# A nanobody interface on a bacterial DUF4286 family protein

Target, a bacterial DUF4286 family protein: MSLYYIISCDAVPGEEENLDEFLSQRAVPFWVSQPGVRAVQVLGTILSDDSKRLIIIEVADLEDLERIQAQREHRHLRRQLLAYAGHATSQIYYTVAFVSAP

Starting nanobody: QVQLVESGGGSAQPGGSLRLSCAVSGSIFSKLILGWFRQAPGKQRELVARITGEDNTANYADSVKGRFTISRDNGWNTVYLQSNSLKPEDSAVYYCNVLDWDKSRREYLQYWGQGTQVTVSS

In silico complex, binder last:
């Protein structure tokens, strides 16, 4: 049963493309390379005036997430995120319901 | 299109070694995220090791840490898994895995090898 670590951030004005480059080329490779990570997805908004991004990391369990968060490279990655984003929050979610549609 | 050719599987005794290889063509090898997964009968496919692009940062499943080493050779466009101190629990089909960034689609395209069997006698 997966957990979802979701980071929400907004690009500093004018840094949207640089934020997207950082997320796709640095953050995704870091997370997807970690044992216990099942999927990584980065989402943006449409029909809005913001530059919000959601980084959704599906992990196998809390132990895996805690191990990953304890790495110096994780702390370094979060510091680099601040170069492109003005605000970042995160939360850990569990699945309430799921079904794949055909 | 990215193409993957795996080799190096086979049988080993406990404590033995095998070196798995995966030759990759069809993209800029130095920018790929490369990895090895394995799947034993009746079990889910699991990550064994992954190595990221330019800095060659490697990550390992706890069950293989210290025994297995992932590496890459940009000259031969090949990723390796050096598997030492093999145990019967390491018996599985091993799959080479590649993530290749497609800038126009803004997604990592995922490619899998056909698999190579590793069997460690009990």
């Amino acid at each position: 049963m997966s957990l979802y670590y979701i980071i929400s951030c907004d690009a500093v004005p004018g840094e949207e493309e640089n934020l997207d480059e950082f997320l796709s080329q640095r953050a995704v490779p870091f997370w997807v390379s970690q044992p216990g990570v099942r999927a990584v997805q980065v989402l943006g908004t449409i029909l809005s005036d913001d530059s919000k991004r959601l980084i959704i990391i599906e992990v196998a369990d809390l132990e895996d997430l805690e191990r990953i968060q304890a790495q110096r490279e994780h702390r370094h990655l979060r510091r680099q995120l601040l170069a492109y984003a003005g605000h970042a929050t995160s939360q850990i979610y569990y699945t309430v319901a799921f079904v794949s549609a055909p | 299109q990215v193409q993957l050719v795996e080799s190096g599987g086979g049988s080993a005794q406990p404590g033995g070694s095998l070196r798995l290889s995966c030759a990759v063509s069809g993209s800029i090898f130095s920018k790929l995220i490369l990895g090895w997964f394995r799947q034993a009968p009746g079990k889910q496919r699991e990550l064994v090791a992954r190595i990221t692009g330019e800095d060659n940062t490697a990550n390992y499943a706890d069950s293989v840490k210290g025994r297995f080493t992932i590496s890459r050779d940009n000259g031969w466009n090949t990723v390796y898994l050096q598997s030492n101190s093999l145990k019967p629990e390491d018996s599985a089909v091993y799959y080479c895995n590649v993530l290749d960034w497609d800038k126009s689609r803004r997604e990592y395209l995922q490619y899998w090898g056909q698999g190579t069997q590793v069997t460690v006698s009990s």

The site comprised target residues S24, Q25, R26, V28, P29, F30, V32 and S33 in a helical stretch, the following loop residues Q34 and P35, and the helical residues R67 and E73. Every structure and effect described here was computed, and none rests on a binding measurement. Numbering is sequential along each chain, not by an antibody scheme. Changes always refer to the binder, and each design was built from, and compared with, the best design so far.

## Along the target helix

The first design combined T52N in CDR2 with L99Y in CDR3. T52 had rested against target P29, and L99 against target V32. Predicted affinity decreased, and no reliable pose emerged. A more polar amide and a bulkier ring may have suited these nonpolar partners poorly.

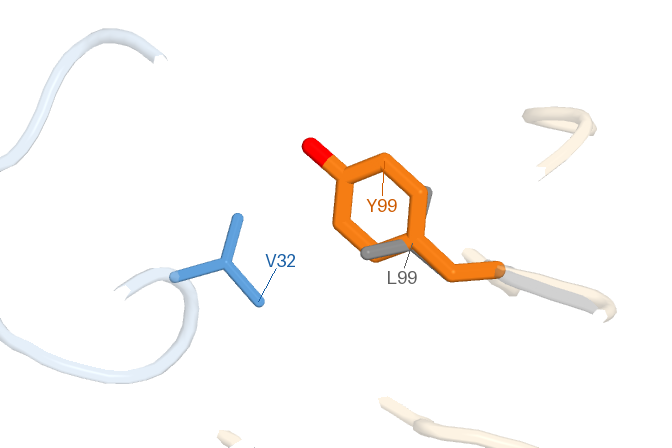
L99Y beside target V32, with the old side chain gray, the new one orange and target residues blue. Each close-up shows one of several predicted models, with close polar atoms joined by dashes; only those that persist from model to model count as bonds in the text.

Next came R50Q and L99V. R50, in CDR2, had hydrogen-bonded to the backbone of target V32 and lain against target S33, while L99 met V32. The result was a predicted loss, with the binder's position uncertain. Both replacements were shorter and perhaps fell short of the helix.

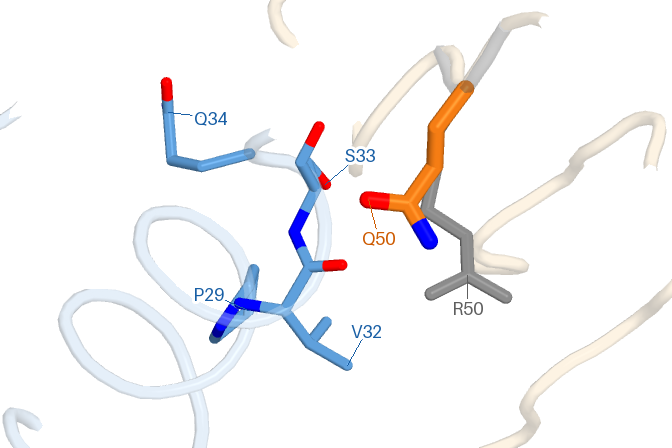
R50Q, overlaid on the earlier pose, near target V32 and S33.

I33S and N59G altered the CDR1 contact with target P29 and a CDR2 residue that touched target S33 and hydrogen-bonded to target Q34. Predicted affinity was lower, and the complex could not be modelled with confidence. Serine offers little nonpolar surface and glycine has no side chain, so either could have weakened the fit.

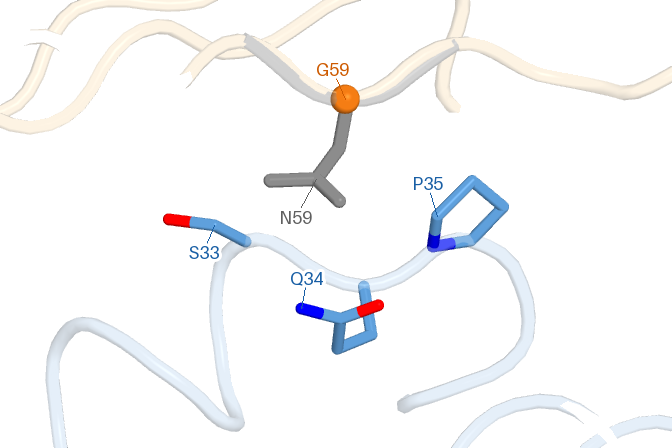
N59G, overlaid on the earlier pose, near target S33, Q34 and P35.

R50H was paired with Y108L in CDR3. R50 had contacted target V32 and S33, while Y108 had hydrogen-bonded to the backbone of target S24 and leaned on target V28. The pair was predicted to destabilize the complex. No dependable pose was available, but leucine cannot supply tyrosine's hydrogen bond, and histidine lacks arginine's reach.

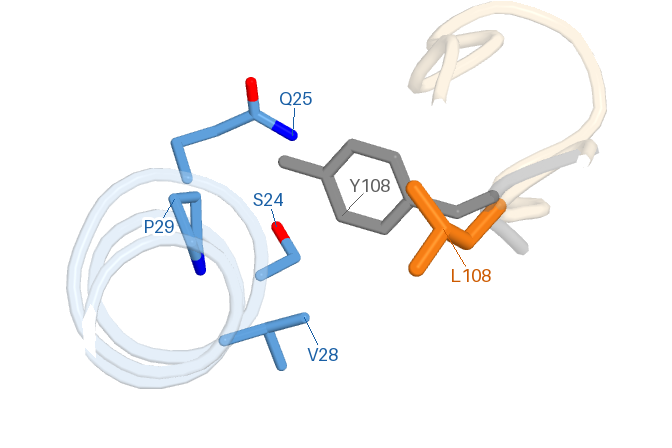
Y108L, overlaid on the earlier pose, near target S24 and V28.

## CDR1, CDR2 and the surface around target P29

I33V and T52W changed two residues that both lay against target P29. Predicted affinity increased, and this became the best design so far. V33 kept the proline contact, while W52 spread across target P29, F30 and S33. Binder D55 gained a salt bridge to target R26, and framework L47 reached target S33. N59 traded packing on S33 for a hydrogen bond to its backbone, and L99 drew away from target V32. The broad indole ring plausibly explained the gain, although it was not tested apart from I33V.

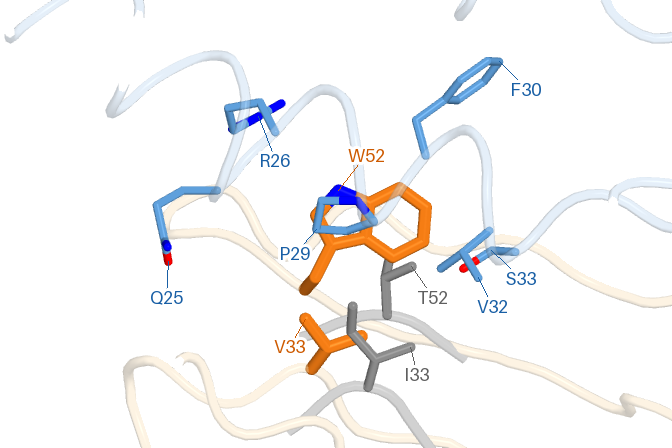
T52W and I33V with target R26, P29, F30 and S33.

G53E and E54Y replaced CDR2 residues that only grazed target R26. A large predicted loss followed, without a trustworthy pose. Such marginal contacts do not explain it, though the loop may have needed glycine's flexibility.

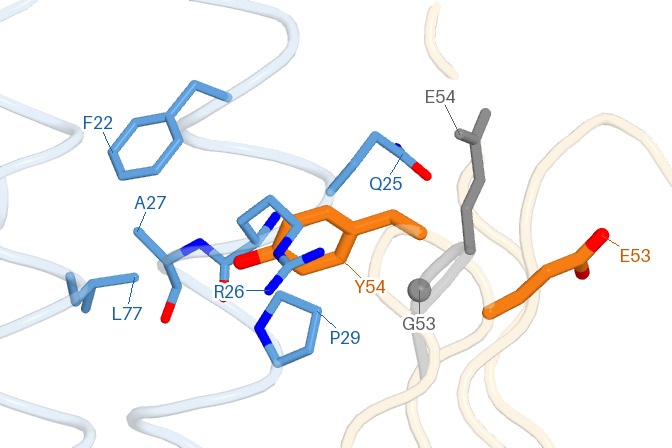
E54Y and G53E, overlaid on the earlier pose, near target Q25 and R26.

W52N and W101Y exchanged the tryptophan covering target P29, F30 and S33 and the CDR3 tryptophan lying on target S24 and Q25. Predicted affinity was far lower, and the binder's placement was unresolved. Both changes reduced ring surface, a likely cost that could not be divided between them.

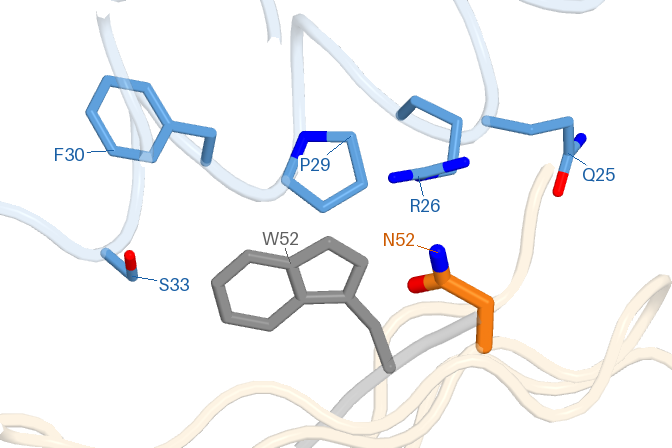
W52N with target P29, F30 and S33.

W52T restored threonine where tryptophan had spanned target P29, F30 and S33, and E54V replaced a glutamate at the fringe of target R26. Predicted affinity decreased, with no clear pose. This was consistent with a need for a broad side chain at 52, although E54V may have contributed.

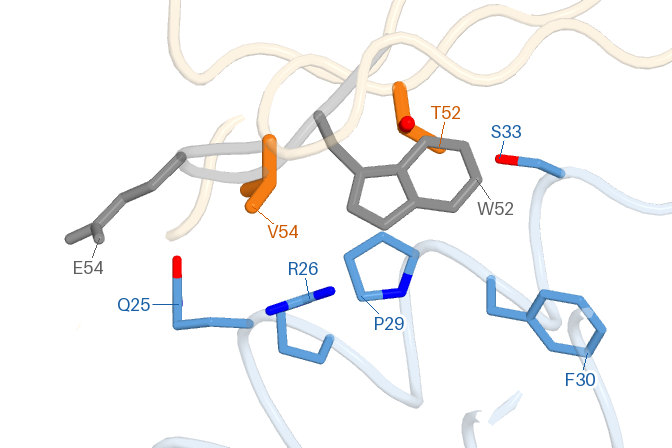
W52T and E54V with target R26, P29, F30 and S33.

E54V was then combined with L32V in CDR1. E54 had only brushed target R26, and L32 had no persistent partner on the target. The outcome was a predicted loss and an uncertain pose. Direct contacts offered little explanation.

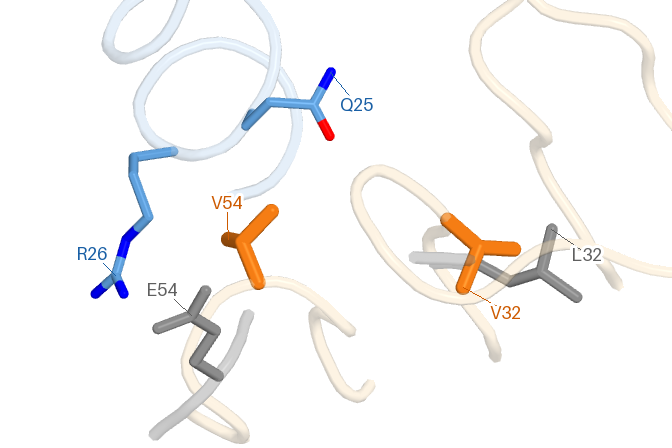
E54V and L32V, overlaid on the earlier pose, near target Q25 and R26.

Another design joined L32V to T57I in CDR2. Unlike L32, T57 had engaged the target, hydrogen-bonding to R26 and touching E73. Predicted affinity was lower, and no pose could be trusted. Isoleucine lacks threonine's hydroxyl, but L32V could equally have been responsible.

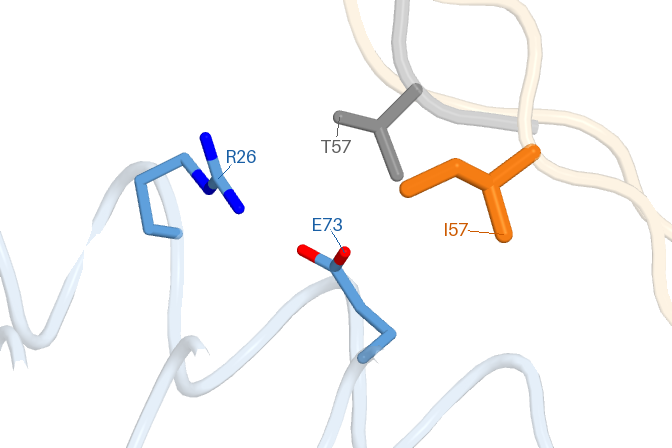
T57I with target R26 and E73.

## CDR2 and the helix end at target S33

R50Y and N59T changed two neighbors of target S33: R50 had rested on it, and N59 had hydrogen-bonded to its backbone. Together they were predicted to stabilize the complex, and both were carried forward. Y50 and T59 preserved those interactions, while L47 lost its contact with S33 and D55 its salt bridge to target R26. The contacts alone did not explain the gain; a ring and a β-branched residue, both less flexible than their predecessors, may have fitted the helix end at less cost.

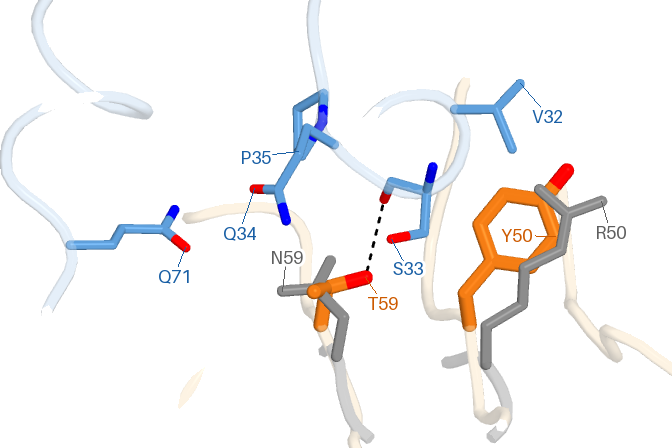
N59T and R50Y with target V32, S33 and Q34.

W52Q and T59A replaced the ring that now lay across target R26, P29 and F30 and the threonine bonded to the target S33 backbone. Predicted affinity decreased sharply, leaving no credible pose. The loss of aromatic surface, of the hydroxyl or of both was the probable cause.

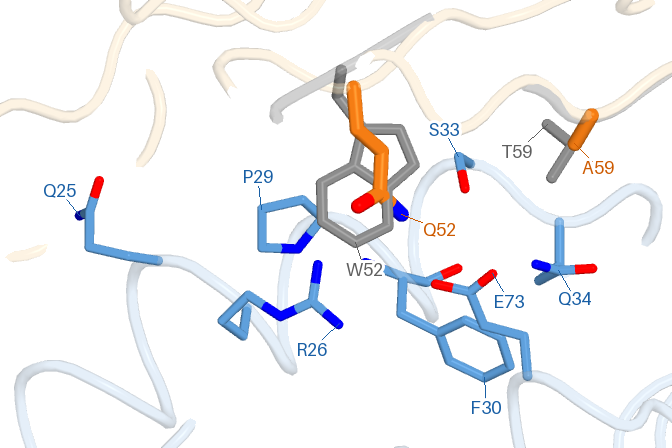
W52Q and T59A, overlaid on the earlier pose, near target P29, F30 and S33.

W52H and T59N altered the same contacts, with target R26, P29 and F30 and with the S33 backbone. This was a large predicted loss. In a shifted pose, H52 hydrogen-bonded to R26 and touched R26 and P29 but not F30, while N59 left S33 for target E73. Binder F37 met S33, Y50 met F30 and D55 paired with R26, but L47 left target P35. The new contacts apparently could not make up for the arrangement they displaced.

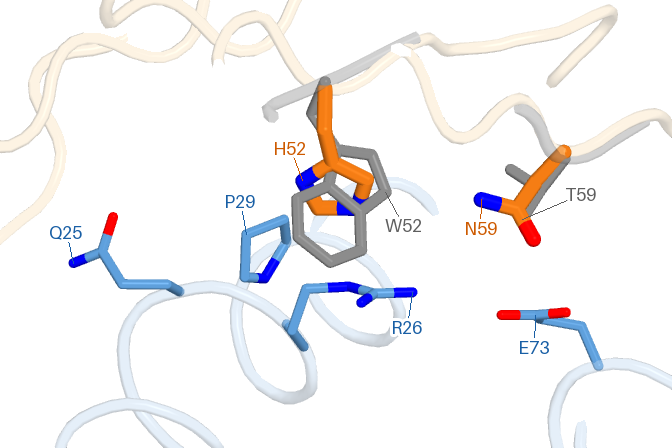
W52H and T59N with target R26, P29 and E73, the old binder overlaid on the new pose.

## Target R26, E73 and the neighboring contacts

D55E and T57I were introduced together. By this stage D55 had no lasting target contact, and T57 only skimmed target E73. Predicted affinity was higher, making this the best design so far. E55 formed a salt bridge with target R26, probably through its extra reach, although it also approached the like-charged E73. I57 packed against E73. T57I had earlier accompanied a predicted loss, so its effect may have depended on the surrounding residues or been masked by its partner change.

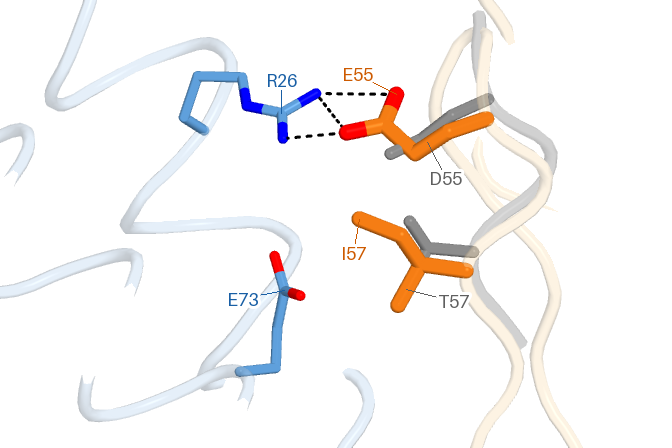
T57I and D55E with target R26 and E73.

V33A and L99Y changed the valine on target P29 and a leucine that now scarcely reached target V32. They were predicted to destabilize the complex greatly, and no pose was well defined. Alanine may have left a gap over the proline, or tyrosine may have crowded the interface.

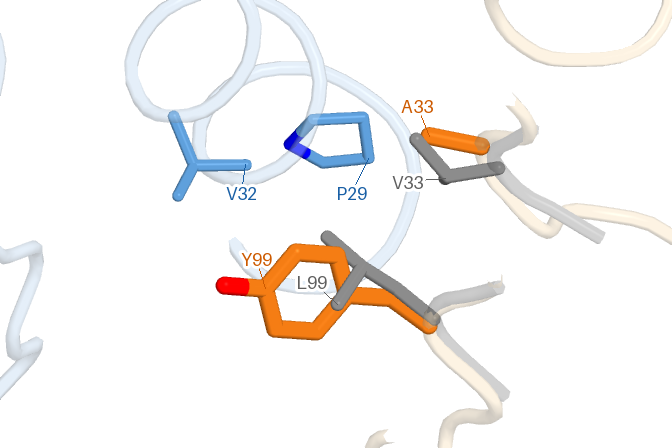
V33A and L99Y, overlaid on the earlier pose, near target P29 and V32.

L32V was next tried with T59N. L32 lacked a stable target contact, whereas T59 bonded to the target S33 backbone. Predicted affinity was much lower. The pose moved: binder V32 touched target P29, N59 bonded to S33 itself instead of its backbone, and E55 withdrew from target E73. Relieving that repulsion was evidently not enough, perhaps because the backbone bond helped position the binder.

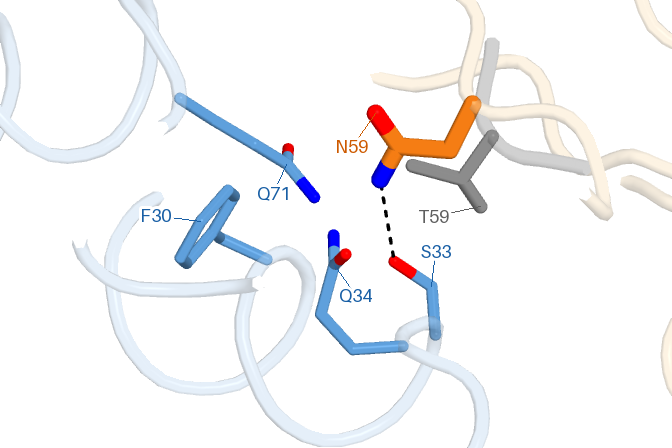
T59N with target F30, S33 and Q34.

L32V and Y50R replaced that noncontacting leucine and the tyrosine on target S33. A large predicted loss resulted. Binder V32 made no steady contact, while R50 touched S33 and bonded to the backbone of target V32. W52 regained S33 and L99 regained target V32, but W52 and E55 both lost target R26, and E55 also left E73. Giving up R26 may have outweighed the recovered contacts.

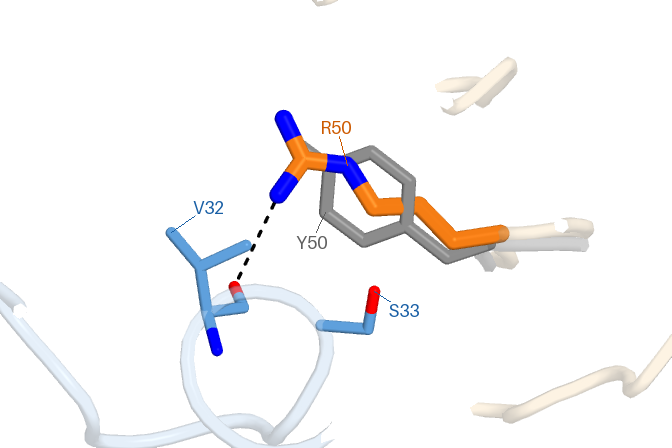
Y50R with target V32 and S33.

E54V and T59N changed a glutamate with no regular target partner and the threonine bonded to the target S33 backbone. Predicted affinity decreased. V54 remained out of contact, and N59 again bonded to S33 without keeping the backbone interaction. This suggested a preference for threonine, though T59N was never tested alone.

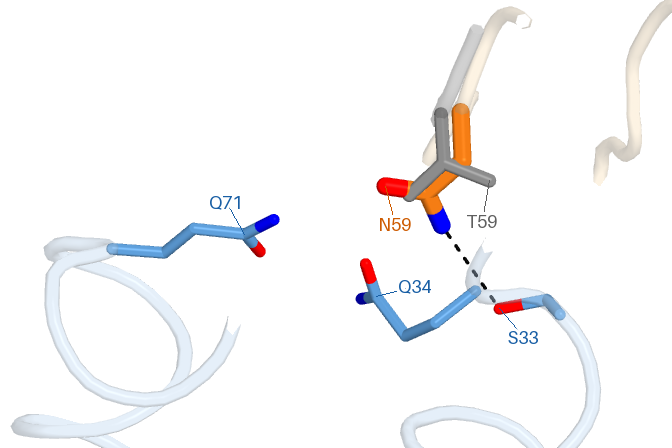
T59N with target S33, Q34 and Q71.

## The whole interface

The best design overall carried I33V, R50Y, T52W, D55E, T57I and N59T. Its predicted affinity was far higher than that of the starting nanobody, and its interface was modelled with confidence.

Final nanobody: QVQLVESGGGSAQPGGSLRLSCAVSGSIFSKLVLGWFRQAPGKQRELVAYIWGEENIATYADSVKGRFTISRDNGWNTVYLQSNSLKPEDSAVYYCNVLDWDKSRREYLQYWGQGTQVTVSS

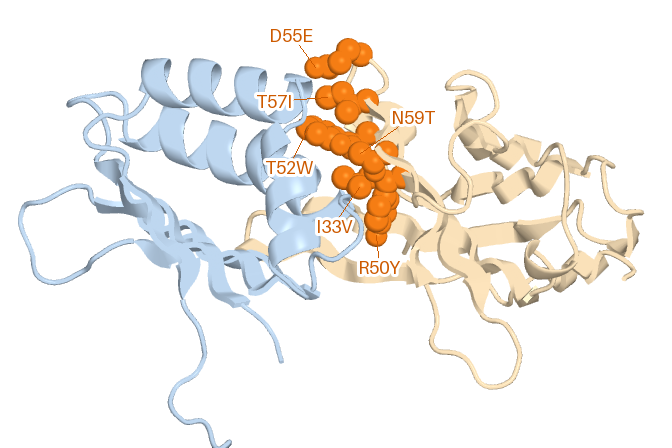
The final complex, with the target pale blue, the binder pale orange and side chains that differ from the start shown as orange spheres.

The predictions favored nonpolar cover for the target helix, supported by a few polar interactions. In the binder, this meant a broad ring, W52, over target R26, P29 and F30, with a branched aliphatic residue at 33 beside P29. Target S33 was best served by an aromatic Y50 and a short hydrogen-bonding T59. A long acidic E55 reached target R26, and nonpolar I57 lay on target E73. The unchanged W101 covered target S24 and Q25, Y108 bonded to the S24 backbone while touching V28 and P29, and L47 met target P35.

The predictions disfavored smaller residues at binder position 52, serine or alanine at 33, and replacing Y50 or T59 once they were in place. Designs that altered L32, G53, E54, L99, W101 or Y108 all gave predicted losses, even where the residue made little contact. Because every change came with a partner, these preferences apply most securely to the combinations tested.